A leucine on a loop of the target, a GNAT-family acetyltransferase from Bacteroides intestinalis, sat among the CDR1 and CDR2 side chains of the starting nanobody, with hydrogen bonds gripping the backbone around it. The structures and effects on binding described here are a prediction model's presumably sensible guesses, and none was measured.

Target sequence: MILLNDTIRLRKANSSDKDQLFILKNNAKVASLLGGFNTFYSIEDISKWIDYHNSKLDEVLFLIEDIENQHIVGHVGLYNIDYRIRKCEYAIMIADEKYQGRGVGQLCTEAMISFARDQLNVQKITLSLLSTNKTALSLYIKNGFVQEGLLKREQYKDGKYQDVILMAKFFEI

Starting nanobody: QVQLVESGGGLVQAGGSLRLSCAASGFSISDSRVYWYRQAPGKEREWVAAINVGTGITEYADSVKGRFTISRDNAKNTVYLQMNSLKPEDTAVYYCYVFGDDFYWGQGTQVTVSA

The two are predicted to dock like this:
Amino acid sequence: MILLNDTIRLRKANSSDKDQLFILKNNAKVASLLGGFNTFYSIEDISKWIDYHNSKLDEVLFLIEDIENQHIVGHVGLYNIDYRIRKCEYAIMIADEKYQGRGVGQLCTEAMISFARDQLNVQKITLSLLSTNKTALSLYIKNGFVQEGLLKREQYKDGKYQDVILMAKFFEI
Amino acid sequence: QVQLVESGGGLVQAGGSLRLSCAASGFSISDSRVYWYRQAPGKEREWVAAINVGTGITEYADSVKGRFTISRDNAKNTVYLQMNSLKPEDTAVYYCYVFGDDFYWGQGTQVTVSA
């Protein structure tokens, strides 16, 4: 568990979270932000999702929780951890609109950068985002990510093709 | 209170064997992922092996595949690293890292392999 402040923490998912995650992951607005096709999840799919992400040796996934209400507002993680090259991929999803724009993204991003450096000993963190996601782009630039590439017409969303930006952050070797 | 205790390190000649233990107390290791890391003097800490204690799935760094075996004993709340065919480049402090409901580093145990 990682306390971000008095109100927000990061913690491991468990089976008791399936109902909240069911609602969160089936939210059409969240699917739109992730740049993929909208996929409907059953409760069984959510249970499998929890077990899958908790079992992987090359991944660290946390739920973003409002402590007072025990309310799951999203998830954040480090994925595809390559222990030889010492790199990983970062992704964050804040699904509850009530918590968007309240600095939760910054707190999570700072915490996961520190976790990747201090606990995982990585030298490089990568991420990708839709080029239209100006909020995420600004957040990542503020946190020291630099663009490494642009994948043109990589996603199809809302009736149009969209570009994907590839970014990375480096630590001293 | 939570504790991780590594043991089994020592001095061994090249070609020899050692078995490291990572014993947990204050929580059950059965729902955890357990990682062995090592750090040689002047080098970065590097990953060696991992086990998902719940499923028994294991992974190894290329440098130790075929020589090292990670295993578990849930009754003793312990994970082991059997190290065979040891080489001087295996000389390091070996750390146990546990990722379960929380995450913990052990204090480390020294392994020295003489030529």
């Amino acid at each position: 568990m990682i306390l971000l402040n008095d109100t927000i923490r990061l913690r491991k998912a468990n089976s008791s979270d399936k109902d909240q995650l069911f609602i969160l992951k089936n939210n059409a607005k969240v699917a739109s932000l992730l740049g993929g096709f909208n996929t409907f999840y059953s409760i069984e799919d959510i249970s499998k999702w929890i077990d899958y992400h908790n079992s992987k040796l090359d991944e660290v996934l946390f739920l973003i929780e409002d402590i007072e209400n025990q309310h799951i507002v999203g998830h954040v993680g480090l994925y595809n951890i390559d222990y030889r090259i010492r790199k990983c991929e970062y992704a964050i999803m804040i699904a509850d609109e009530k918590y968007q724009g309240r600095g939760v993204g910054q707190l999570c991003t700072e915490a996961m950068i520190s976790f990747a450096r201090d606990q995982l000993n990585v030298q490089k963190i990568t991420l990708s985002l839709l080029s239209t996601n100006k909020t995420a782009l600004s957040l990542y630039i503020k946190n020291g990510f630099v663009q490494e590439g642009l994948l043109k017409r990589e996603q199809y969303k809302d009736g149009k093709y969209q570009d994907v930006i590839l970014m990375a952050k480096f630590f001293e070797i | 209170q939570v504790q991780l205790v590594e043991s089994g390190g020592g001095l061994v000649q090249a070609g020899g064997s050692l078995r490291l233990s990572c014993a947990a107390s204050g929580f059950s290791i059965s729902d955890s992922r357990v990682y062995w890391y090592r750090q040689a003097p002047g080098k970065e800490r590097e990953w060696v092996a991992a086990i998902n204690v719940g499923t028994g799935i294991t992974e190894y760094a290329d440098s130790v595949k075929g020589r090292f075996t990670i295993s578990r004993d849930n009754a003793k709340n312990t994970v082991y690293l059997q190290m065979n065919s040891l080489k001087p480049e295996d000389t390091a402090v070996y750390y146990c890292y546990v990722f379960g409901d929380d995450f913990y580093w052990g204090q480390g145990t020294q392994v020295t392999v003489s030529a």

Numbering runs sequentially along each chain, not by an antibody scheme. The leucine was target L57, and binder R33, Y35 and N52 made the hydrogen bonds to its stretch of backbone. Binder Y35 and W47 also lay against target Y83. CDR3 covered a largely hydrophobic patch, with F99 on target V60 and F62, and F103 on target I2, F115 and Q119. Each mutant was compared with its parent, the best design up to that point.

## I51Y and N52Y

The CDR2 double mutant I51Y/N52Y was predicted to bind far more weakly and was set aside. In the parent, I51 only grazed target L57, while N52 hydrogen-bonded to the backbone of target S55. The mutant could not be placed reliably. Two large rings may have crowded the loop, but their effects could not be separated.

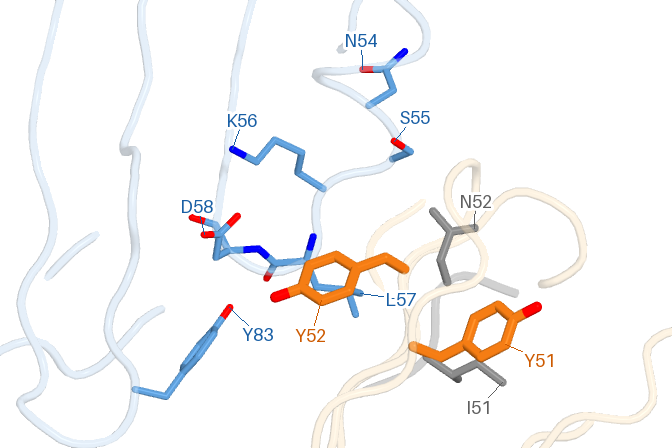
I51Y and N52Y laid onto the parent's pose near target S55 and L57, with old side chains gray, new ones orange and target residues blue. In every panel, a dashed line is a polar contact in that particular model; only those that persist from model to model count as bonds in the text.

## I57F

Predicted binding was reduced by I57F, also in CDR2. The binder's isoleucine had made only marginal contact with target L57, and the mutant gave no trustworthy pose, so the contacts left the loss unexplained.

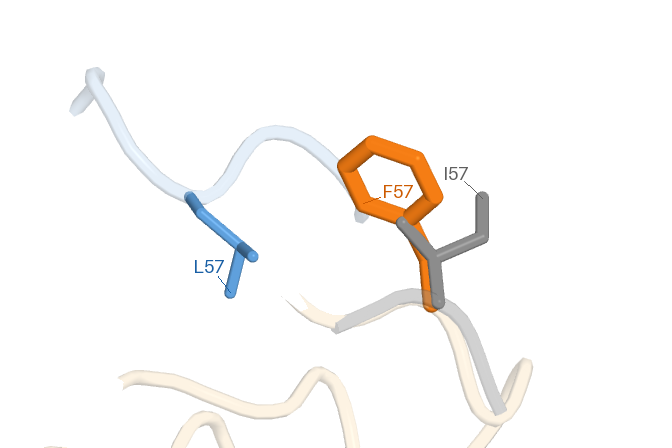
Binder mutation I57F beside target L57.

## D101E and F103H

Together, D101E and F103H in CDR3 were computed to be strongly unfavorable. D101 had merely brushed target M1 and K12, whereas F103 rested on I2, F115 and Q119. No dependable pose emerged. A polar histidine on that greasy surface seemed the likelier cause, although neither mutation was tried alone.

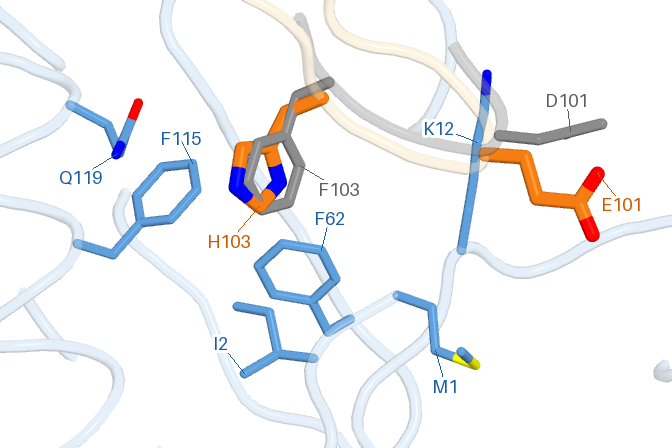
D101E and F103H with target M1, I2, K12, F115 and Q119.

## D31P and F99L

Combining D31P with F99L left the mutant far behind in the prediction, with its placement uncertain. In the parent, the CDR1 backbone at D31 hydrogen-bonded to target K12, and F99 in CDR3 covered V60 and F62. Proline could have distorted that backbone, leucine could have covered the strand residues less well, or both.

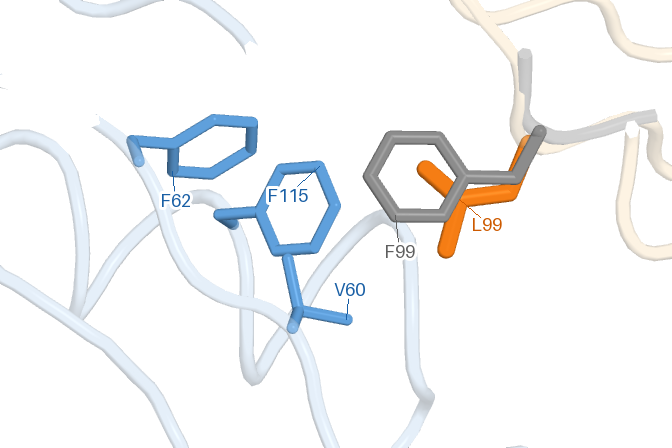
F99L with target V60, F62 and F115.

## A50P

A50P was predicted to be highly deleterious. The alanine, at the start of CDR2, had nestled against target L57, and the mutant had no convincing binding mode. Proline lacks an amide hydrogen and restricts the backbone, so it may have disturbed the strand supporting this contact.

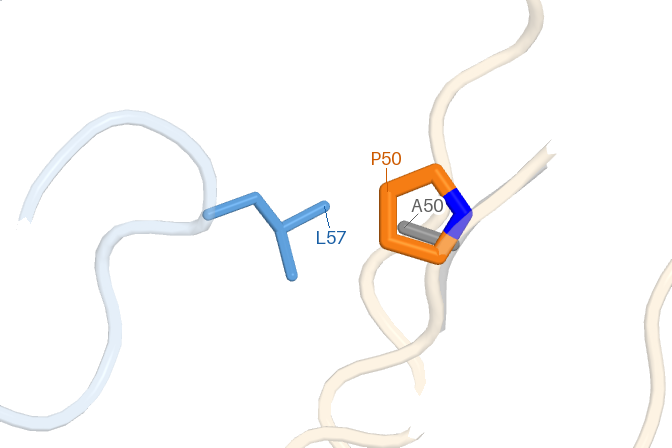
A50P next to target L57.

## Y97W and F99W

With Y97W and F99W in CDR3, predicted binding was greatly improved, and this mutant became the parent. Y97 had scarcely reached target F115 and Q119; W97 packed against both, extended to L120 and hydrogen-bonded to Q119. W99 kept the contacts with target V60 and F62 and added F115. In the binder's framework, E44 gained a salt bridge to target R86.

The broader indole rings probably filled the hydrophobic surface between the target's strand and helix more completely, while still offering a hydrogen-bond donor. Because they arrived together, the gain belonged to the pair.

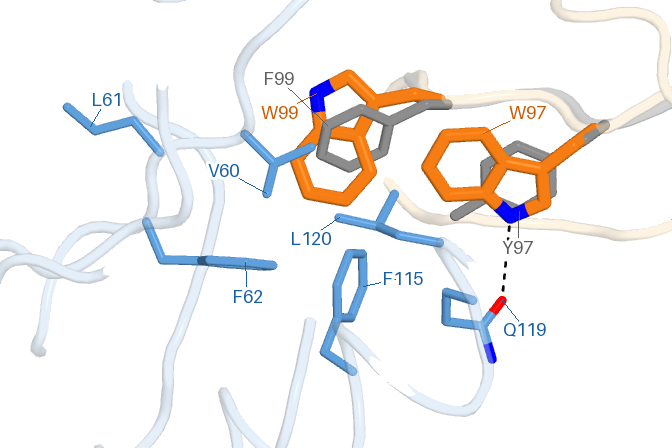
Y97W and F99W with target V60, F62, F115, Q119 and L120.

## E59D

The CDR2 mutation E59D came out ahead in the prediction and was carried forward with the two tryptophans. The binder's glutamate had leaned on target L57, whereas aspartate, one methylene shorter, formed a salt bridge with target R84. A carboxylate was presumably better paired with an arginine than with a leucine.

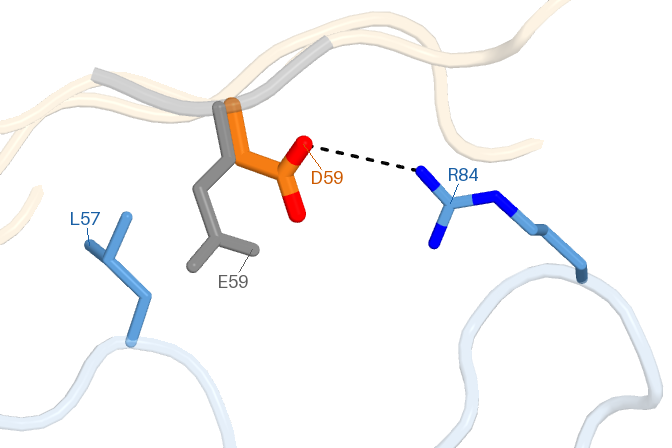
Binder mutation E59D with target L57 and R84.

## W97T

Against this new parent, W97T was computed to be very unfavorable. Threonine made no consistent contact where tryptophan had engaged target F115, Q119 and L120. The rest of CDR3 adjusted: W99 traded target F62 for L120, F103 picked up F62, and D101 formed a backbone-to-backbone hydrogen bond with M1. In CDR1, R33 lost its packing on target K56, and Y35 its packing on L57. The new contacts apparently could not make up for the missing ring.

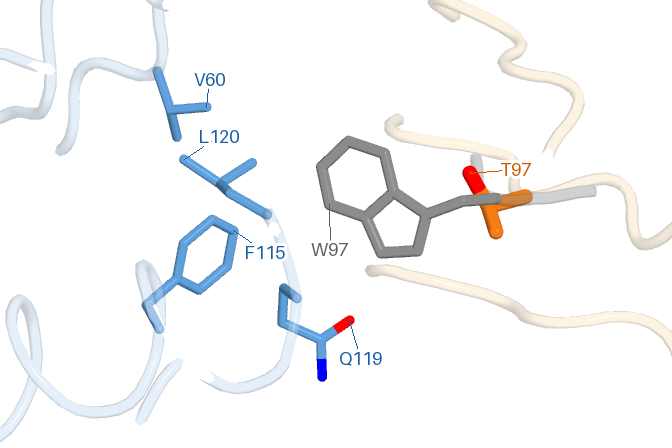
W97T with target V60, F115, Q119 and L120.

## R33K

R33K in CDR1 was predicted to be roughly neutral, and the parent kept its arginine. R33 hydrogen-bonded to the backbone of target N54, K56 and E59 while lying along K56 and L57. Lysine preserved all of this except the bond to N54. That suggested either long, positive side chain could serve the loop, donating to its carbonyls and packing through an aliphatic stem.

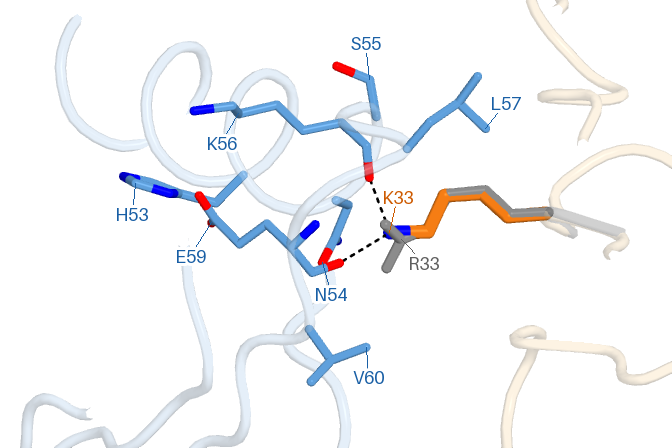
R33K with target N54, K56, L57 and E59.

## W97V

The W97V mutant was predicted to bind much more weakly. It yielded no reliable pose to compare with the tryptophan's hold on target F115, Q119 and L120. Valine is about the size of threonine but nonpolar, so the two results suggested that hydrophobicity without reach was insufficient here.

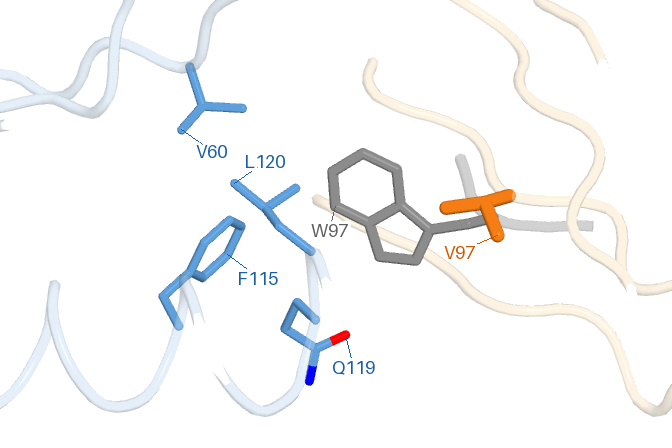
W97V with target V60, F115, Q119 and L120.

## N52I

Predicted binding was sharply reduced by N52I. Isoleucine packed against target S55 and L57, but gave up the asparagine's hydrogen bond to the S55 backbone. Binder R33 also changed partners, bonding to the backbone of target H53 instead of N54 and losing its packing on K56 and L57. Binder D101 gained a backbone bond to target M1. The lost polar contact and the disturbance to R33 probably outweighed these additions.

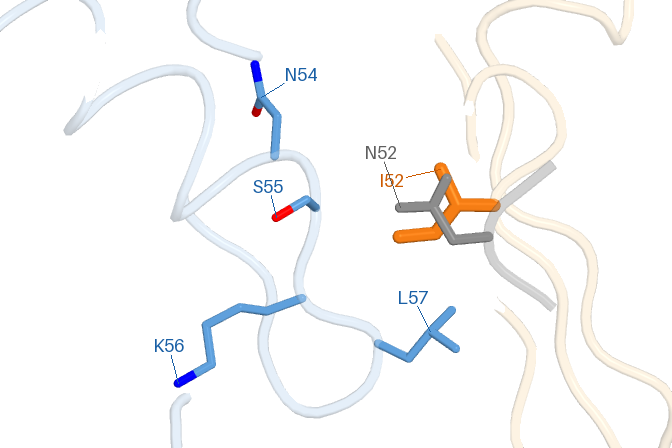
N52I with target N54, S55, K56 and L57.

## F103R

F103R in CDR3 came out far behind in the prediction. The phenyl ring had lain on target I2, F115 and Q119, and the arginine mutant could not be positioned with confidence. The likely cost was putting a charge against a mostly nonpolar surface while removing the ring that fitted it.

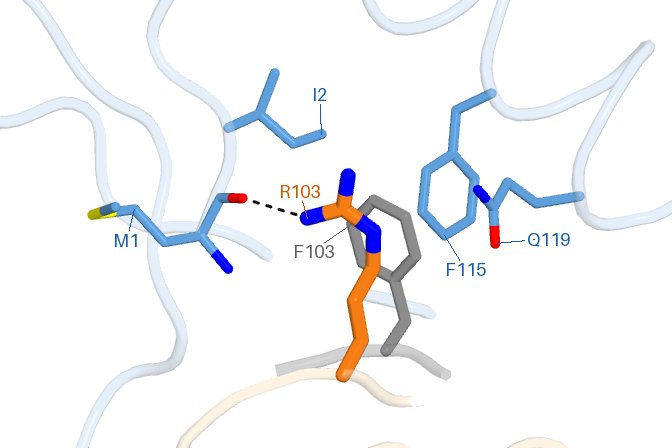
F103R with target M1, I2, F115 and Q119.

## F103M

The mutation F103M was computed to be strongly unfavorable. Methionine still touched target I2 and F115 but no longer Q119, and binder W97 lost its hydrogen bond to that same glutamine. A bond gained from framework R45 to the backbone of target D118 did not compensate. A flexible hydrophobic chain seemed a poor substitute for a flat ring, which may also have helped hold Q119 in place.

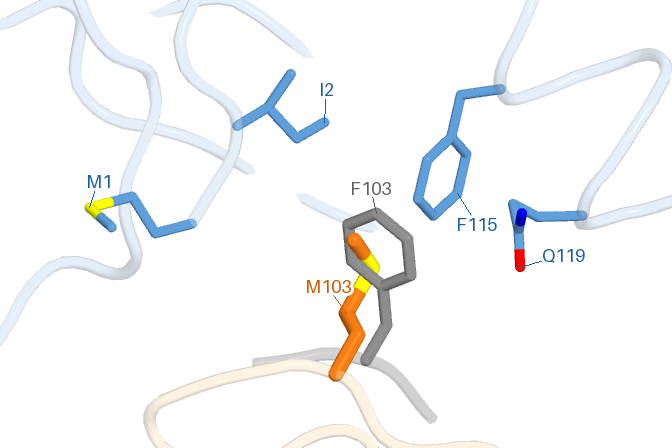
F103M with target M1, I2, F115 and Q119.

## R33E

Reversing a CDR1 charge with R33E was predicted to be severely deleterious, and no credible pose remained. Glutamate cannot donate the hydrogen bonds that arginine made to the backbone of target N54, K56 and E59. It may also have been repelled by the target's acidic D58 and E59.

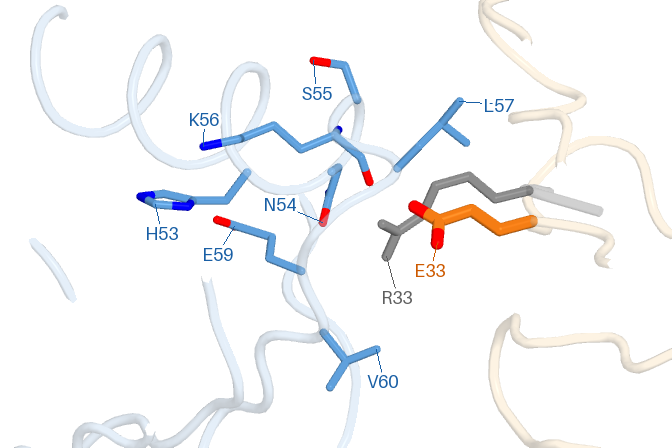
R33E with target N54, K56, L57 and E59.

## R33V

With R33V, predicted binding was greatly reduced. Valine retained contact with target L57 but made none of the arginine's hydrogen bonds. The binder also lost Y35's packing on target L57, D102's packing on M1 and E44's salt bridge to R86, although its N52 and D101 gained bonds to the target backbone at N54 and M1. Taken with the lysine and glutamate results, this pointed to a need for a long, positively charged donor.

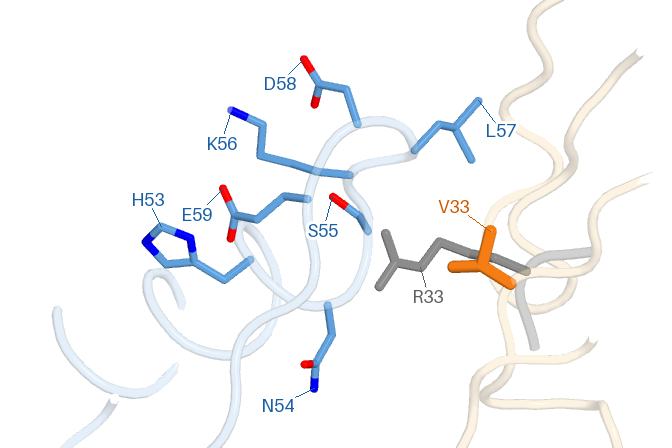
R33V with target N54, K56, L57, D58 and E59.

## D102S and F103L

The CDR3 pair D102S and F103L was predicted to bind far more weakly. D102 had packed against target M1 and hydrogen-bonded to its backbone, while serine hardly met it. Leucine, like methionine, kept target I2 and F115 but missed Q119. This fitted a preference for phenylalanine, though the loss at M1 could also have contributed.

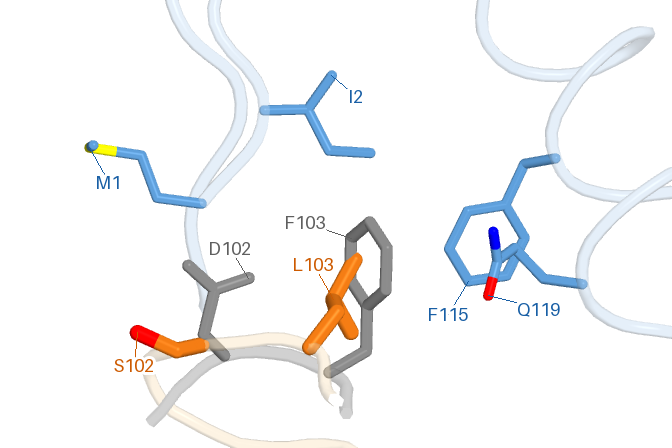
D102S and F103L with target M1, I2, F115 and Q119.

## The final design

The best design carried Y97W, F99W and E59D, and was predicted to bind much more tightly than the starting nanobody.

Final sequence: QVQLVESGGGLVQAGGSLRLSCAASGFSISDSRVYWYRQAPGKEREWVAAINVGTGITDYADSVKGRFTISRDNAKNTVYLQMNSLKPEDTAVYYCWVWGDDFYWGQGTQVTVSA

Its interface was modelled with confidence. Besides the salt bridge from binder D59, target R84 received another from framework D62 and a hydrogen bond from the backbone of binder Y60.

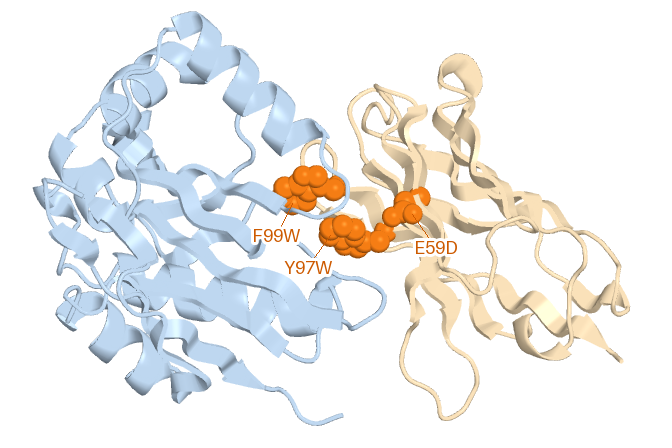
The final complex, with the target pale blue, the binder pale orange and the side chains introduced by E59D, Y97W and F99W as orange spheres.

## What this target wants

The predictions favored large aromatic side chains over the patch formed by target I2, V60, F62, F115, Q119 and L120: tryptophans at binder positions 97 and 99, introduced as a pair, and phenylalanine at 103. Around target L57, they favored hydrogen-bond donors for the backbone, namely arginine or lysine at binder 33 and asparagine at 52. Near target R84, aspartate was preferred to glutamate at binder 59.

They disfavored small branched residues at binder 97, arginine or methionine at 103, an acidic or short side chain at 33, isoleucine at 52, proline at 50 and phenylalanine at 57. Histidine or leucine at 103, leucine at 99 and tyrosine at 52 also looked unpromising, but each appeared only alongside a second mutation.